Nanobody mutations at the Arf-GAP domain of human ACAP2

The target is the Arf-GAP domain of human Arf-GAP with coiled-coil, ANK repeat and PH domain-containing protein 2 (ACAP2). The site considered here is a helical surface of mixed hydrophobic and charged residues, bordered by loops and the C-terminal stretch of the domain.

Target sequence: ESALQRVQCIPGNASCCDCGLADPRWASINLGITLCIECSGIHRSLGVHFSKVRSLTLDTWEPELLKLMCELGNDVINRVYEANVEKMGIKKPQPGQRQEKEAYIRAKYVERKFVDKYSISL

Starting nanobody, 123 residues: EVQLLESGGGEVQPGGSLRLSCAASGFTVKYNIMSWYRQAPGKQREWVSTIILEAIILYAESVKGRFTISRDNAKNTLYLQMSSLRAEDTAVYYCAKTRSKYLSLENIEADYWGQGTLVTVKP

The two are predicted to dock like this:
């Protein structure tokens, strides 16, 4: 079973973590999420300190990393990183809205504006 | 066989520092969800900190800014650096290998626990 098939079957992983576009084929291996190609490009621009992008279709995957990716998933990670999005009245960007996606992704992962009580350290 | 062995506990004055270590065997710390918990006498065990991969490090509000979780993947060892210690930090500290379904502020469950190491902050 391919890495793509295994990872996409995890609840929340059939849609991009950040914009909801179906069939994400990229991942961030230090955040444990799946991403569409455009959001993956934005993640690359953050720098490897914040996000390390890998292809679910073109790269090979260490078995232990793949197992952890399958344990986590977009729903789990978004309980941390999007904990306050609804309370703050923030609208998640849509596929194709490049500028809104870039602003949202920076606010979400670099500025950590939507994180609840948890402290996230790099 | 999974084993977690904590060390580094002891007595310390208020405001002091200690570094706790958790040597892991039977699995790779890097690819697992690792947490610290603590249990004061007569109290329920409470969550302290969690590390997931490289980018996700979480702290309970009561220790935020004073405690730092880290790991050394080459030594397969998890750490908790504690500073600005207070009397209320007195507890047995436990290293744990956990799962994503146990990730919450109130969850005290994990798949594997260490024996614990006692930290006493003198009055």

All structures are modeled, and every effect on binding is a prediction drawn from them rather than a measurement. Numbering is sequential along each chain and follows no antibody scheme. Target residues are marked as such; all others belong to the binder, whose binding loops are CDR1, CDR2 and CDR3. Each variant is built on the current lead, initially the starting nanobody.

L105E replaces a CDR3 leucine that rests against target Y118. The mutation appears inconsequential for predicted binding. The glutamate only grazes target K117, while W47, I56 and L58 gain contacts that may offset the loss. The starting design remains the lead.

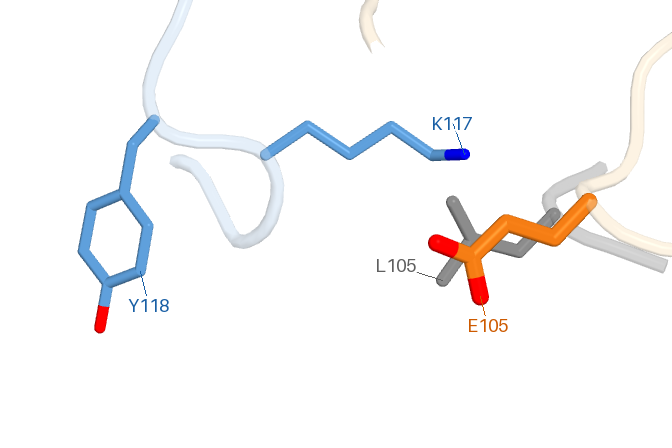
L105E near target K117 and Y118, with the old side chain gray, the new one orange and target residues blue. Here and below, any dashes link polar atoms that lie close in one sampled model; the description keeps to bonds found in a majority of the models.

I57L+L103R changes a residue each in CDR2 and CDR3, neither in steady contact with the target. The predicted hold is tighter, and this variant becomes the current lead. In a shifted pose, L57 remains unengaged, whereas R103 lies against target I10, P11 and E71 and hydrogen-bonds to the backbone of target C70. A long, positive donor plausibly suits this spot beside a glutamate, although the two mutations are not separated.

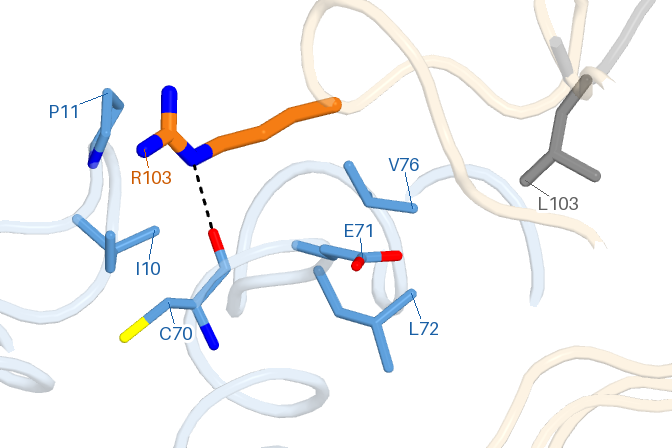
L103R among target I10, P11, C70 and E71, with the old binder laid onto the new pose.

Y31D+E106D alters the CDR1 tyrosine that contacts target E62, E64 and L65, and a CDR3 glutamate salt-bridged to target R79. Predicted binding places it far below the current lead. D106 keeps the bridge, but D31 loses both packing and a hydrogen bond with target E62 and brings negative charge close to target E64. Repulsion and the missing ring are the likely causes.

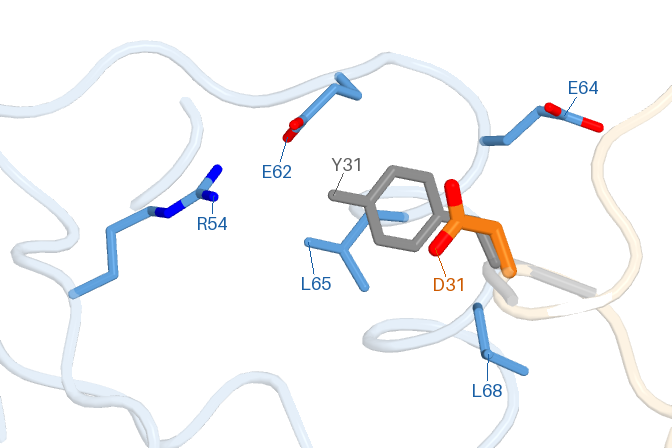
Y31D beside target E62, E64 and L65.

I52W+R103W puts tryptophan in place of I52, which touches target L72, and of the arginine bonded to target C70. This variant is predicted to be much the weaker binder. W103 retains the arginine's contacts and W52 reaches target L31, G32, L68, L72 and I77, but the pose shifts and CDR1 loses hydrogen bonds to target E62 and E64. The added bulk may buy local contact at the expense of the overall fit.

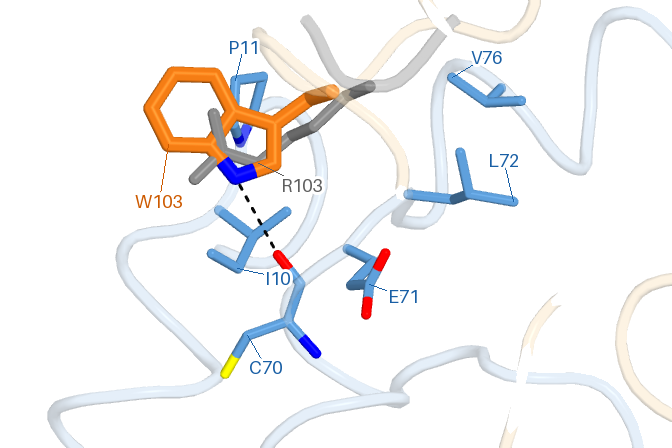
R103W among target I10, P11, C70 and E71.

E54D+A55G+E106D shortens the partner of target R79 and two CDR2 residues that bond to target N30 backbone to backbone; A55 also contacts target L31 and Y81. The combination appears neutral for predicted binding and is not kept. D54 and D106 preserve their bonds, while G55 gives up target N30 and L31 but bonds to target Y81 and R112, perhaps an even exchange.

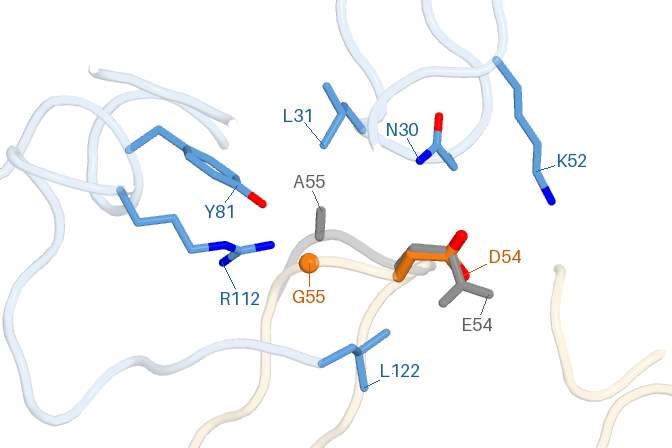
A55G and E54D near target N30, L31, Y81 and R112.

F27K+Y31N+Y59N replaces Y31, on the acidic patch, along with F27 and Y59, which only brush target E64 and S119, respectively. The modeled hold is looser. N31 still meets target E64 and L65 but loses target E62, and the other two positions add no contact. Because asparagine is neutral, the result suggests that losing the ring is costly even without repulsion.

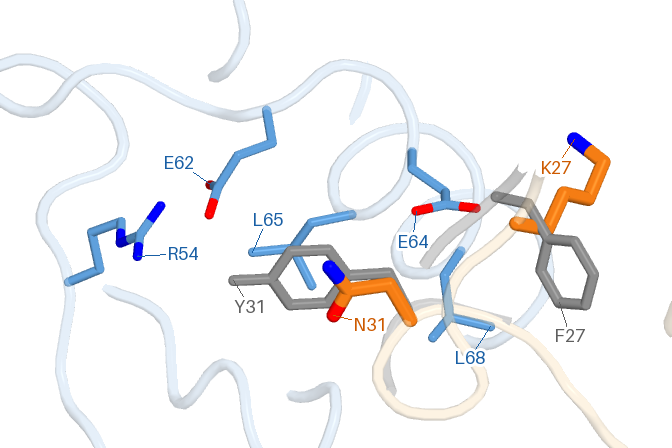
Y31N and F27K near target E62, E64 and L65.

A55R+R103L changes the alanine next to target N30, L31 and Y81, and the arginine bonded to target C70. The prediction ranks it below the current lead. L103 keeps the packing but has no side-chain donor for the hydrogen bond. R55 reaches target F50 and approaches the like charge of target R112, while E54 loses target N30. Either mutation could be responsible.

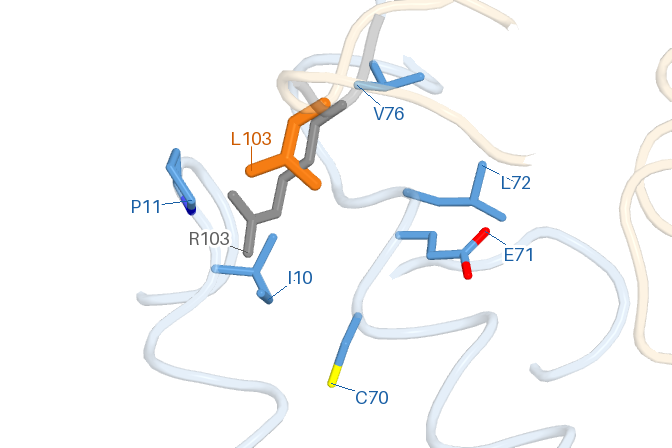
R103L among target I10, P11, C70 and E71.

E54D alone trims the glutamate that lies against target N30 and bonds to its backbone. The variant is predicted to be a slightly stronger binder and becomes the current lead. Aspartate makes the same contacts, so they do not explain the gain.

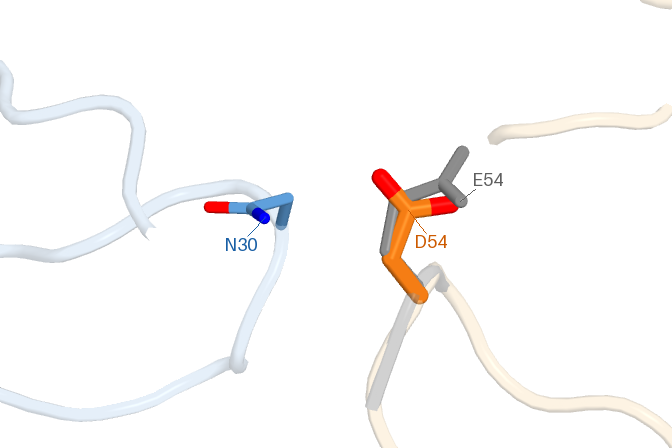
E54D beside target N30.

Y102K replaces a CDR3 tyrosine with no stable partner on the target. It appears to leave predicted binding unchanged and is not retained. The lysine is equally unengaged, as expected of a position outside the interface.

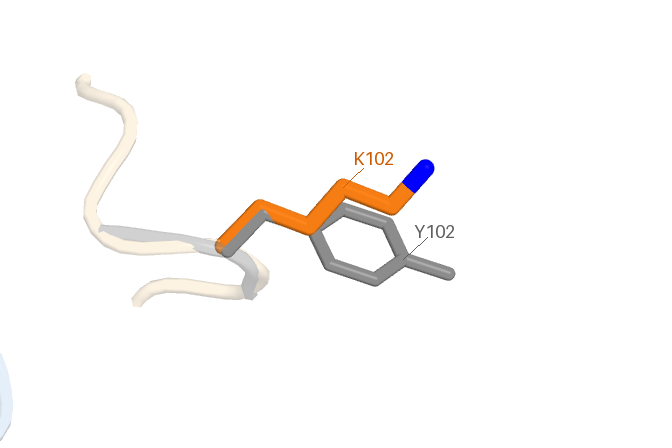
Y102K, with no target residue close enough to be drawn.

Y59H changes a CDR2 tyrosine that likewise lacks a steady contact in the current lead. The computed hold is neither tighter nor looser. Histidine skims target S119 and I120, apparently too lightly to matter.

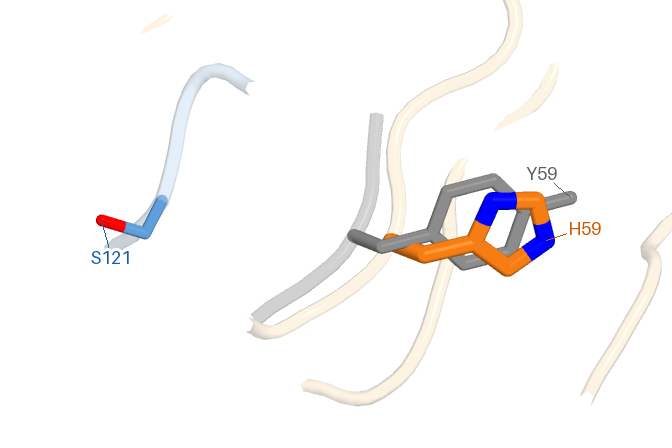
Y59H near target S121.

K30V+Y59M+E106W alters K30, at the edge of target L68, the unengaged Y59, and the glutamate paired with target R79. Predicted binding is level with the current lead. V30 and M59 remain peripheral, and W106 loses the salt bridge without finding another partner. The bridge seems dispensable, though new CDR2 hydrogen bonds to target N30 may compensate.

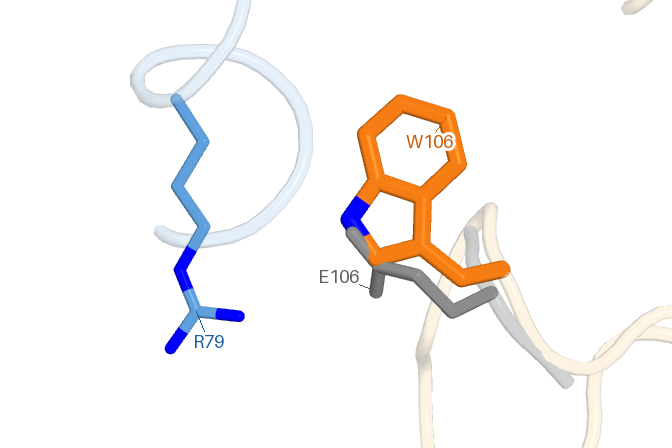
E106W near target R79.

L53N+S100L+E106D replaces L53, which packs against target N30 and L68, S100, whose backbone bonds to target E71, and again the partner of target R79. The variant is modeled as a slightly weaker binder. L100 and D106 keep their bonds. N53 trades its packing for a hydrogen bond to the backbone of target N30, which D54 no longer contacts. A polar side chain probably substitutes poorly for leucine here.

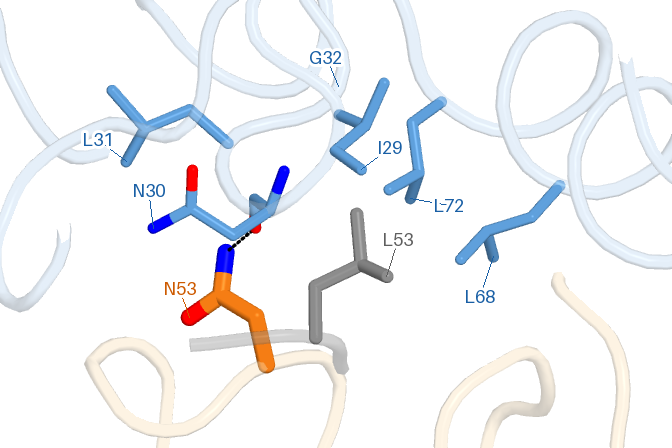
L53N among target N30, L31, L68 and L72.

A55R alone enlarges the alanine that touches target L31 and bonds through its backbone to target Y81. It appears detrimental to predicted binding. Arginine reaches target H49, F50 and R112, but the bond to target Y81 disappears and D54 releases target N30. Given the earlier tolerance of glycine, this turn probably needs a small residue to stay seated.

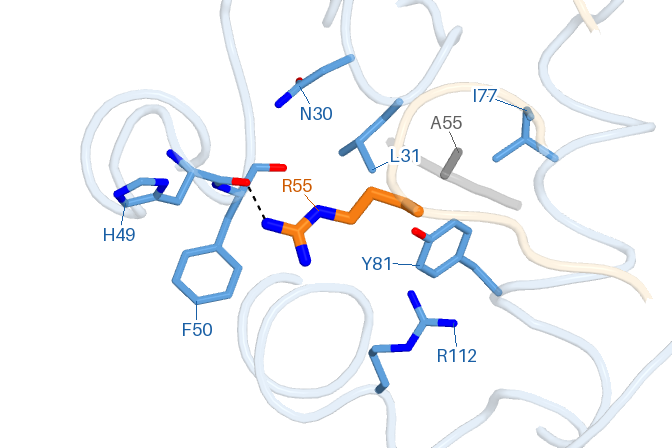
A55R among target L31, H49, F50, Y81 and R112.

D54N+S100H changes two residues whose backbones bond to target N30 and E71, respectively. The expected hold is looser. N54 keeps its bond, whereas H100 only brushes target E71 and L72, and R103 loses its bond to target C70. This points to a disturbed CDR3, although the loss of charge at position 54 may contribute.

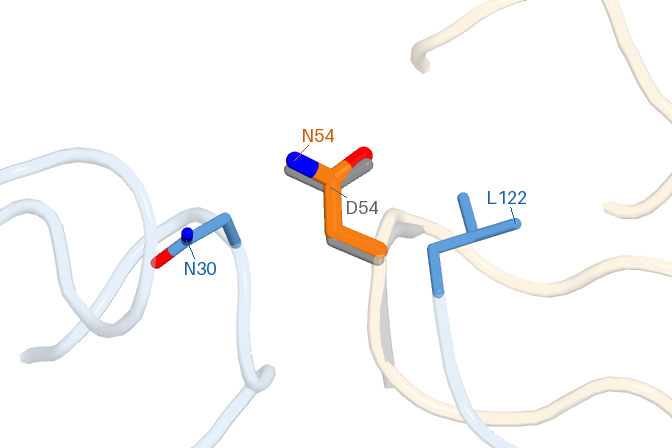
D54N near target N30 and L122.

K30E+T98S reverses a charge at the margin of target L68 and trims a CDR3 threonine that has no steady contact. The prediction places it level with the current lead, which stays. E30 comes only into light contact with target K52 and L68, and S98 remains unengaged, so both seem peripheral.

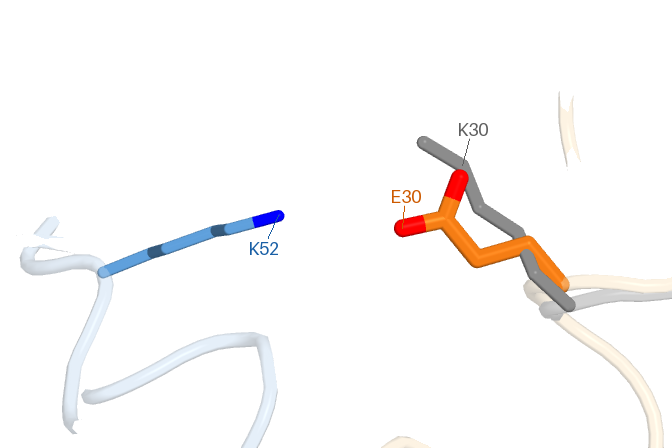
K30E near target K52.

T28S+K30E+S100L combines that charge reversal with mutations of T28, bonded to target E64 through side chain and backbone, and S100, bonded to target E71. The variant is predicted to bind slightly more strongly and becomes the current lead. S28 keeps only the backbone bond, L100 preserves its own, and E30 stays marginal. D54 gains a side-chain hydrogen bond to target N30, which may help, but no single mutation can be credited.

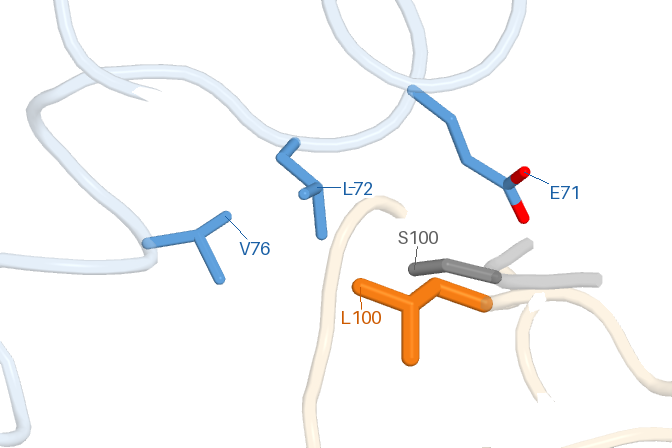
S100L near target E71, L72 and V76.

L53N+D54E+E109R changes the leucine on target N30 and L68, the aspartate bonded to target N30, and an unengaged CDR3 glutamate. It appears strongly detrimental to predicted binding. The pose shifts, N53 and E54 make only glancing contacts, R109 finds no partner, and Y31 loses target E62. Both variants containing L53N thus disturb this CDR2 turn, which suggests that the leucine helps anchor it.

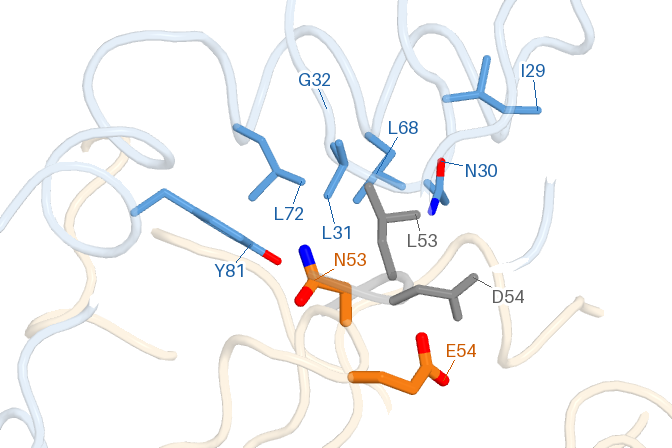
L53N and D54E near target N30, L31, L68 and Y81.

L57Y+S104D replaces a leucine now lying against target S121 and L122, and a serine just within reach of target R79. The predicted hold is about the same. D104 forms a salt bridge with target R79, while Y57 merely grazes target S119. The gain and loss may cancel, or both may be minor.

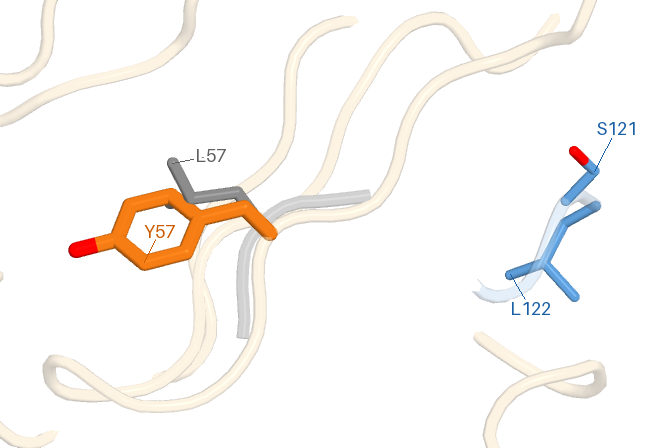
L57Y near target S121 and L122.

L57F exchanges the same leucine, on target S121 and L122, for phenylalanine. Computed binding is level with the current lead, which is retained. F57 leaves those residues and scarcely reaches target R112, suggesting that this packing is not essential. Y31 also loses its hydrogen bond to target E62 without evident cost, so its ring may matter more than its hydroxyl.

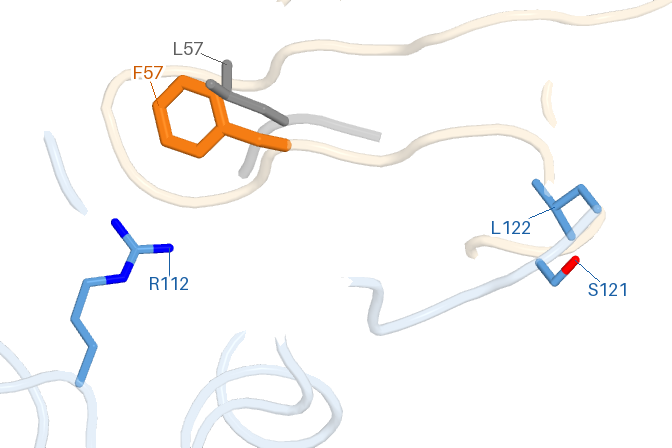
L57F near target R112, S121 and L122.

The best design overall carries T28S+K30E+E54D+I57L+S100L+L103R. It is predicted to bind far better than the starting nanobody, and its interface is modeled with confidence.

Final sequence: EVQLLESGGGEVQPGGSLRLSCAASGFSVEYNIMSWYRQAPGKQREWVSTIILDAILLYAESVKGRFTISRDNAKNTLYLQMSSLRAEDTAVYYCAKTRLKYRSLENIEADYWGQGTLVTVKP

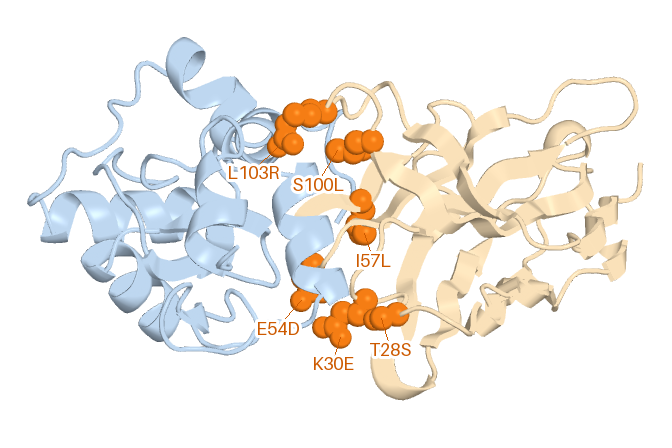
The final complex, with the target pale blue, the binder pale orange and side chains that differ from the start shown as orange spheres.

The predictions favor a binder that engages this target through all three loops. In CDR1, they favor an aromatic Y31 against target E62, E64 and L65, supported by hydrogen bonds from positions 28 and 32 to target E64. Medium-sized aliphatic residues at 33, 52 and 53 cover target L68 and L72. In the CDR2 turn, aspartate is slightly preferred to glutamate at 54, and a small residue at 55 appears to preserve the neighboring backbone bond to target N30. In CDR3, serine or leucine at 100 maintains the backbone bond to target E71, and arginine at 103, introduced in the clearest gain, reaches target I10, P11 and C70.

The predictions disfavor arginine at 55 and, on the evidence of combined mutations, small polar or acidic residues at 31, asparagine at 53, histidine at 100 and paired tryptophans at 52 and 103. Positions 30, 57, 59, 102 and 104 to 106 tolerate change with little return. Across the series, added contacts tend not to improve predicted binding when they displace those at target N30 or on the acidic patch around target E64.